# Fitting a minibinder to CDP-paratose 2-epimerase

A surface that mixes hydrophobic side chains with arginines poses a chemical problem. Nonpolar groups favor burial, whereas a charge is costly to take out of water unless it finds a partner. Our target, a sequence from bacterial CDP-paratose 2-epimerase, presents such a surface to a helical minibinder of 71 residues. All structures and binding effects here come from computation, not from measurement.

Target sequence: MKIIITGGQGFLGQRLAKTLLKQTALPIEELVLIDVVKPVAPNNDPRVRCIEMDLRNPQGLEQIITEKTTALFHLAAIVSSHAEQDPDLGYEINFLATRHLLEVCRRTNPNIRFIFQLARRVWWGIASGD

Starting binder: MSKWEEAREYAIEEMKEVGVDPDSPIGQIILGQLIPFFYFILAGRGKVSETDKALAKVIIKVLKEELEEEQ

Backbone model:
């Protein structure tokens, strides 16, 4: 099976990649890590393909996201640094990149499992309200 | 049973299999992320496969480690 991780050089992306590669219940043939900086393959695992790509200006997504792709984990955390400087701009950029990924998936593999990092890590006392 | 209730039951089952208590503070956060995962699978595919359960267990393990390290 083929799995894709955006944000693949981040702490979460690297941890997810390592955990996926250890699962015998997931017969992974190819794990694609995408980030704005070229990701590092965990333990130089030969199943890992590392791609440097800015999802704000993507190229070749339809050749990467194919009908053989089992799941896409969208973890690119574009918002956190932009949210500190310009929250509205950071939110808009992340939304547009996510929408574009979903549009590519709809065309190339509408049965793909699309897992995005759910939003807001809301603080504990407030999370009960949302 | 609604799809949300089905999704919640799947999420709780997989969390228990990994050893995460759904009623714990960390478990409640993980549950809140797993319910949408299973909901969209049920809405789009109609059923939960063994592949979906294996992916869910990976998600649970990763989130548990992340949340424990934030403390």

Each mutant is compared with the parent sequence, meaning the best design so far, and its mutations are carried forward only if it scores above that parent. Mutations are always in the binder.

## 1. V58S

V58, on binder helix 3, rests against target T19, L20 and Q23. Replacing it with serine is predicted to be harmful. Serine reaches only L20, and a small, polar side chain probably covers this patch less well than valine's branched hydrocarbon.

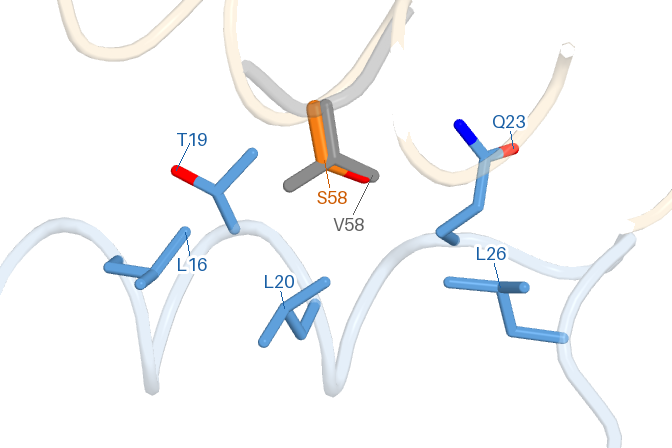
V58S beside target T19, L20 and Q23, with the old side chain in gray, the new one in orange and target residues in blue. The close-ups each come from a single predicted structure, whose polar contacts are dashed; a bond that most other predictions lack is treated as absent in the text.

## 2. F40A

F40, on helix 2, has no consistent partner on the target. The alanine mutant scores above the starting design and becomes the parent sequence. A40 just grazes target I126, while binder L63 gains contact with target L118. The benefit may come from removing a bulky ring that hinders the fit of other residues.

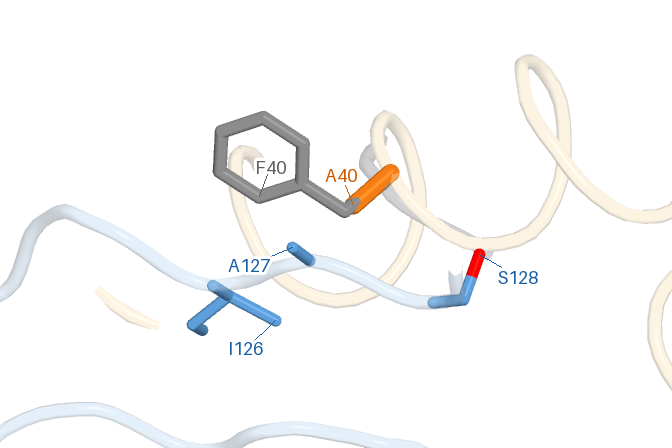
F40A with target I126, A127 and S128.

## 3. W4R and R45F

W4, on helix 1, makes no lasting target contact. R45, on helix 2, hydrogen-bonds to the backbone of target N111 but lies near another positive charge, target R113. The pair is predicted to be helpful, and both mutations are kept.

F45 lies against target N111, R113 and S128, and binder L55 gains target A71. Phenylalanine plausibly relieves charge repulsion while offering a flat surface to the arginine. R4 still has no partner, so position 45 is the likelier cause, although neither mutation is tested alone.

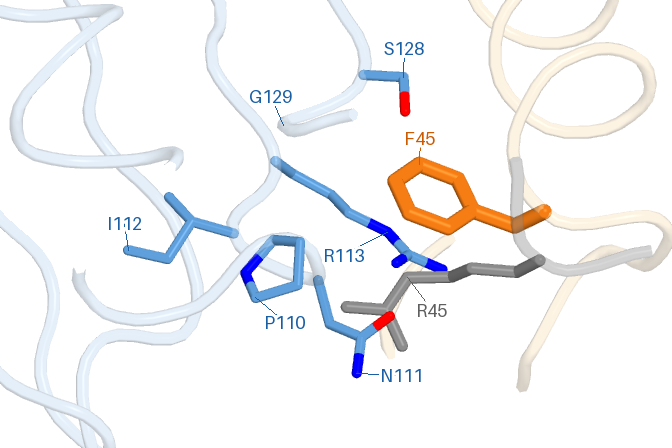
R45F with target N111, R113 and S128.

## 4. Q33H

On helix 2, Q33 touches target V122 and W123 and hydrogen-bonds to the backbone of W124. Histidine is predicted to be harmless but no improvement, so the parent stands. H33 retains only the V122 contact, which suggests that the hydrogen bond adds little over bonding to water.

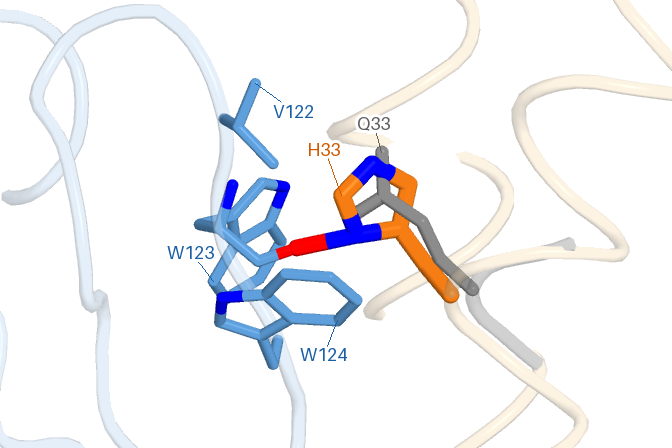
Q33H with target V122, W123 and W124.

## 5. V62W and E66W

Both positions lie on helix 3. V62 nestles among target R15, L16 and T19, while E66 touches target L12 and forms a salt bridge with R15. This mutant scores below the parent.

W62 contacts target L12, R15, L16 and L75 and hydrogen-bonds to the L12 backbone, and W66 meets L12 and V122. However, the salt bridge disappears, and binder Q33, F45 and V58 all lose contacts. The large rings may gain local packing at the expense of the wider fit.

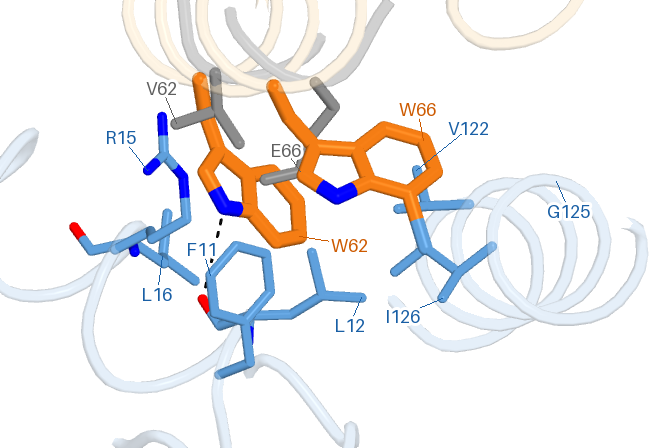
V62W and E66W with target L12, R15, L16 and V122.

## 6. E69M

E69, near the end of helix 3, forms a salt bridge with target R15. Methionine scores about level with the parent and is not adopted. It lies along target F11 and R15, so nonpolar contact may roughly compensate for the lost charge pair.

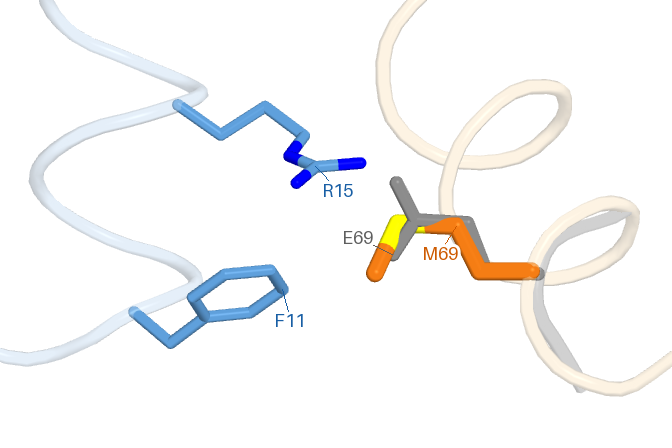
E69M with target F11 and R15.

## 7. E66T and E69D

Both glutamates pair with target R15, and E66 also touches target L12. Shortening the two side chains is predicted to be helpful, giving a new parent sequence.

T66 hydrogen-bonds to R15, D69 preserves its salt bridge, and binder E65 gains a backbone hydrogen bond to the same arginine. Shorter polar groups may surround R15 with less crowding of negative charge. The gain belongs to the pair, since neither mutation is isolated.

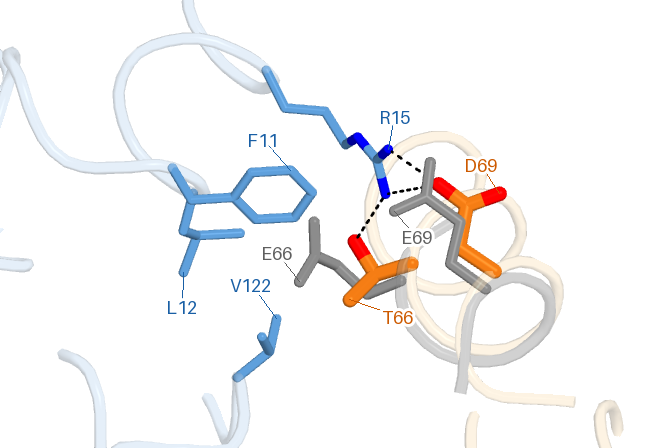
E66T and E69D with target F11, L12 and R15.

## 8. A54P and E65G

On helix 3, A54 touches target L26, while E65 engages target R15 through packing, a salt bridge and a backbone hydrogen bond. The combination is predicted to be harmless, and the parent is unchanged.

P54 contacts target A25 as well as L26. G65 keeps only the backbone bond, and binder T66 loses its bond to R15. Either the E65 side chain is dispensable or proline's added contact offsets its loss.

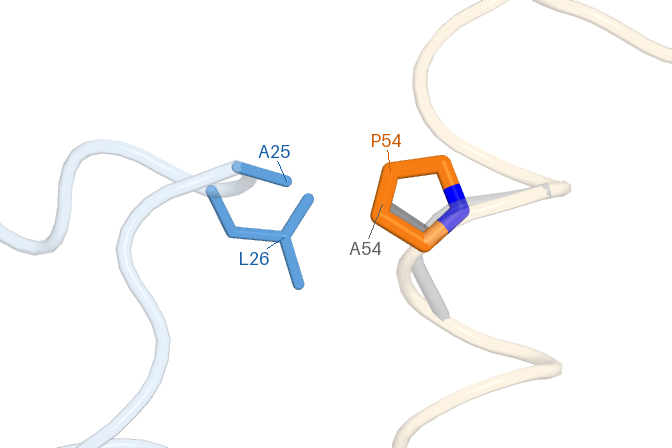
A54P with target A25 and L26.

## 9. D52L and E70Q

These acids sit at opposite ends of helix 3, where D52 pairs with target R113 and E70 with target R121. The mutant scores far below the parent.

Both salt bridges vanish and the binder shifts. L52 only brushes target T70, Q70 meets target I126, and binder L55 loses target A71 and R113. New contacts elsewhere do not make up the difference, suggesting that one or both charge pairs help position the helix.

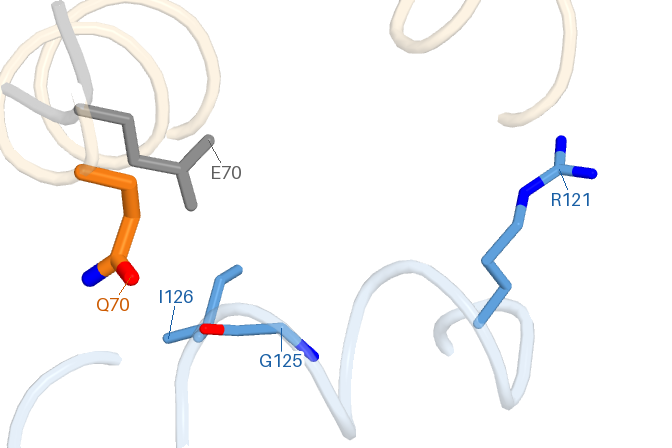
E70Q with target R121, G125 and I126.

## 10. Q33I and F45Y

In the current parent, Q33 touches target W123, and F45 lies against target N111, R113 and G129. Together these mutations make little predicted difference, and neither is kept.

I33 contacts target R121, V122 and W124. Y45 stays against N111 and R113 and hydrogen-bonds to the backbone of target P110 and I112. Those bonds may merely repay the cost of taking a hydroxyl out of water.

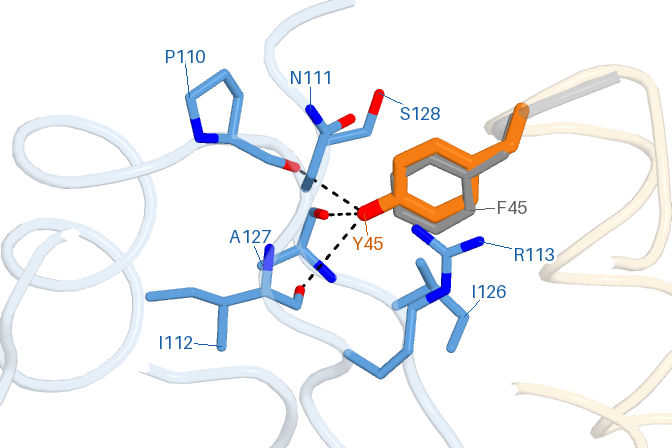
F45Y with target P110, N111, I112 and R113.

## 11. D52V and I59V

D52 supplies the salt bridge to target R113, and I59, further along helix 3, contacts target F73 and W124. Valine at both positions is predicted to be very harmful.

V52 finds no stable partner, and V59 meets F73 and target F116. The binder moves, and its L55 again loses target A71 and R113. The resemblance to mutant 9 points toward D52, although trimming I59 may also contribute.

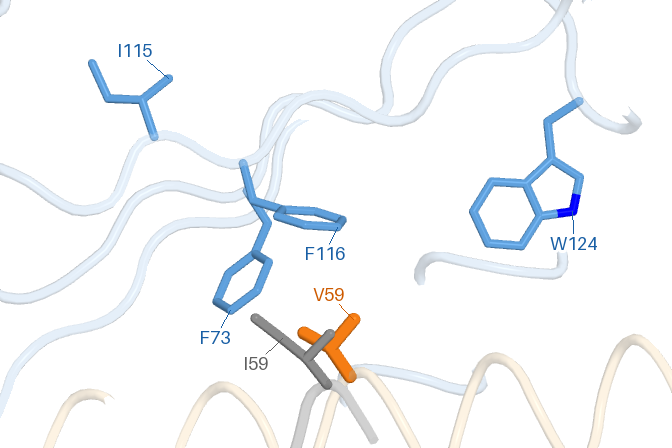
I59V with target F73, F116 and W124.

## 12. L55K and E65D

L55, on helix 3, sits among target L26, A71, F73 and R113, and E65 pairs with target R15. This mutant falls far below the parent.

No reliable binding arrangement emerges, so new contacts cannot be assigned. Lysine is the likelier culprit because it would bring a positive charge into a largely nonpolar pocket beside an arginine, whereas E65D conserves charge.

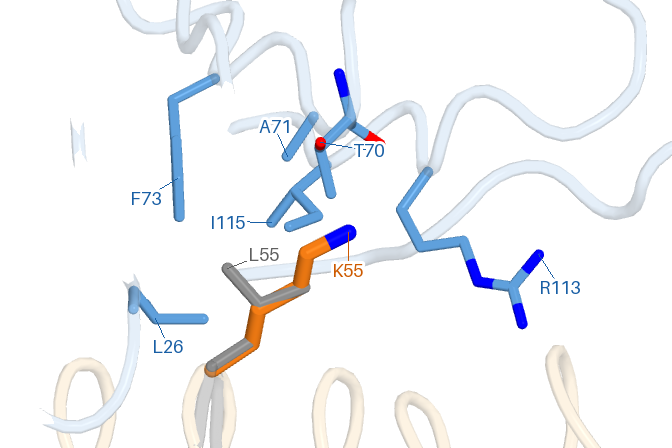
L55K, overlaid on the parent's pose, with target L26, A71, F73 and R113.

## 13. D52G and E65W

The parent's D52 and E65 form salt bridges with target R113 and R15, respectively. Exchanging them for glycine and tryptophan is predicted to be strongly harmful.

W65 keeps the packing and backbone bond to R15, without the charge pair. G52 hardly reaches R113, and binder L55 loses that arginine, although binder S49 now hydrogen-bonds to it. Because mutant 8 tolerates losing the E65 salt bridge, suspicion again falls on D52, though tryptophan's bulk could matter too.

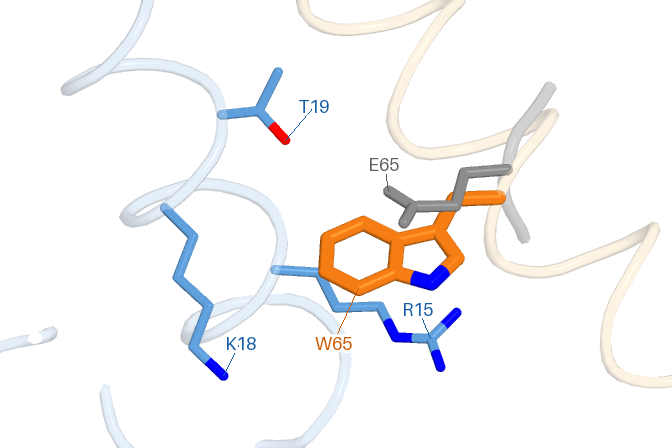
E65W with target R15, K18 and T19.

## 14. E65Y and T66A

E65 and T66 both make polar contacts with target R15. The double mutant scores far below the parent sequence.

Y65 leans on target F11 and R15, while A66 scarcely meets target L12. The binder shifts, and its D69 also loses the salt bridge to R15. The arginine thus loses its polar partners in the binder together, a plausible reason for so large a penalty.

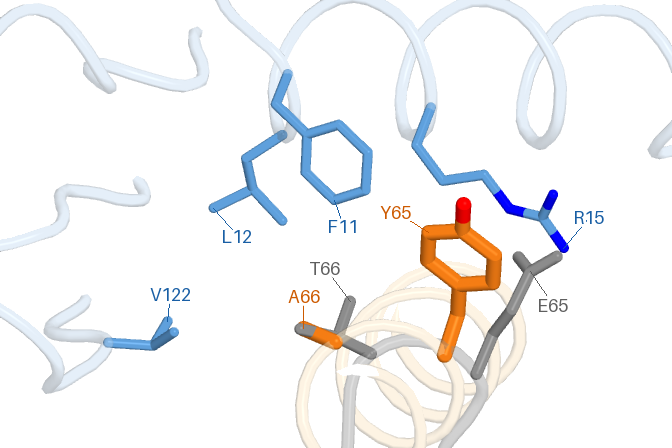
E65Y and T66A with target F11, L12 and R15.

## 15. I26K and A40N

On helix 2, binder I26 has no regular target contact, and A40 now rests against target I126. These mutations are predicted to be harmless, with no gain to carry forward.

Neither new side chain engages the target, and binder K61 loses target T19. Alanine's own contact therefore seems dispensable, consistent with F40A helping through removal of the ring.

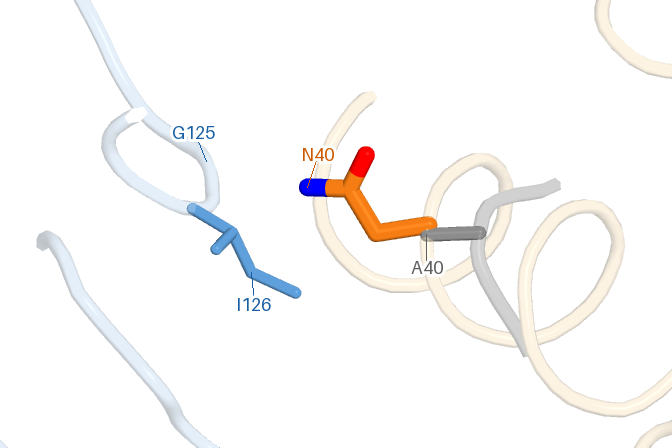
A40N with target G125 and I126.

## 16. A40V and I59R

A40 touches target I126, and I59 lies against the aromatic target residues F73 and W124. The result is a mutant that scores below the parent.

The binder is displaced, V40 has no steady partner, and R59 contacts F73 and target I115 but not W124. Placing a charge among these nonpolar groups is probably costly, although valine's share cannot be separated.

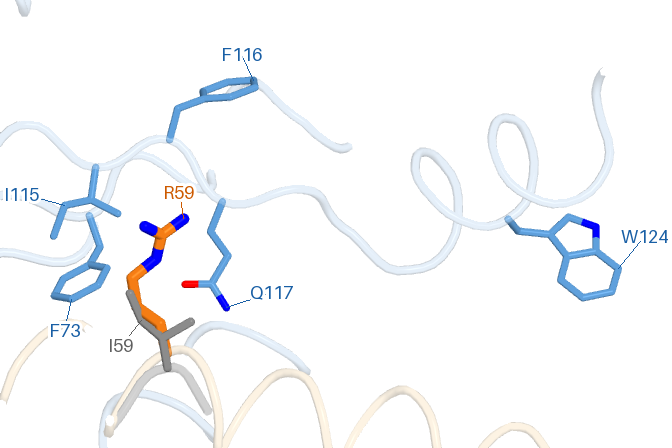
I59R with target F73, I115 and W124.

## 17. F37K

F37, on helix 2, contacts target I115 and I126. Lysine scores about the same, so the parent is retained. K37 still touches I115, and binder E70 gains a salt bridge to target R120. Lysine's hydrocarbon stem may replace part of the ring's packing while its charged tip stays in water.

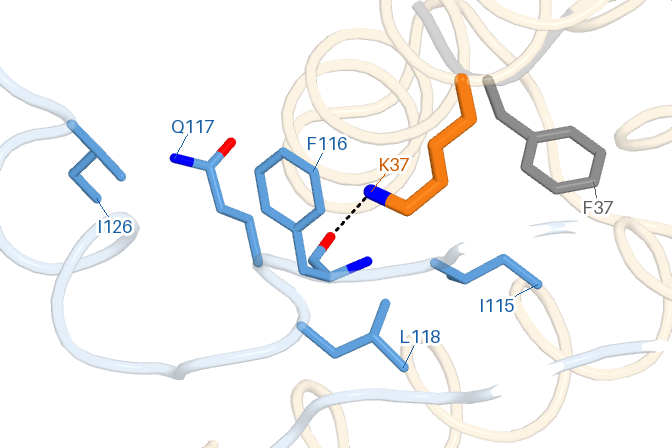
F37K with target I115 and I126.

## The resulting design and what the target asks of it

The best design is mutant 7, which carries W4R, F40A, R45F, E66T and E69D. It scores far above the starting binder, and its interface is predicted with confidence.

Final binder: MSKREEAREYAIEEMKEVGVDPDSPIGQIILGQLIPFFYAILAGFGKVSETDKALAKVIIKVLKETLEDEQ

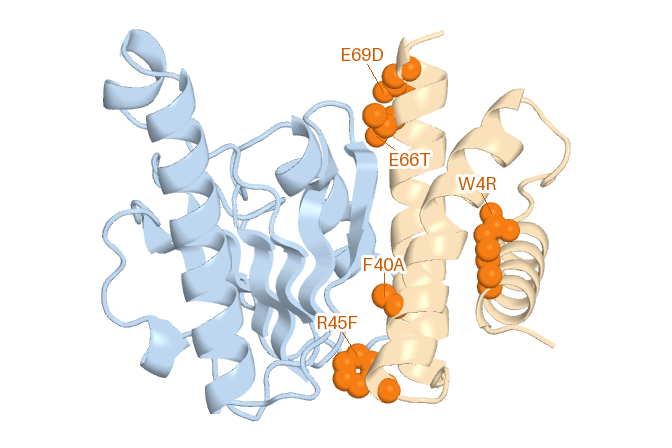
The final complex, with the target in pale blue, the binder in pale orange and side chains that differ from the start as orange spheres.

The predictions favor a nonpolar stripe of moderate size along binder helix 3. L55, V58, I59 and V62 cover a target surface that includes L16, T19, L20, L26 and F73. Serine at 58 is unfavorable alone, and mutants with a positive charge at 55 or 59, or tryptophans at 62 and 66, also score lower.

At the ends of that stripe, the predictions favor polar partners for the target's arginines. Binder D52 pairs with target R113, and every mutant lacking it scores far lower, though each carries a second mutation. Binder E65, T66 and D69 surround target R15, where some polar contacts can be given up, but apparently not all together. Binder E70 pairs with target R121, with its separate value untested.

Helix 2 appears more permissive, accepting varied side chains at 33 and 37. Here the predictions favor a small residue at 40 and probably an uncharged aromatic ring at 45, beside target R113. Above all, they argue against burying charge in the nonpolar stripe and against stripping target R113 or R15 of its acidic partners.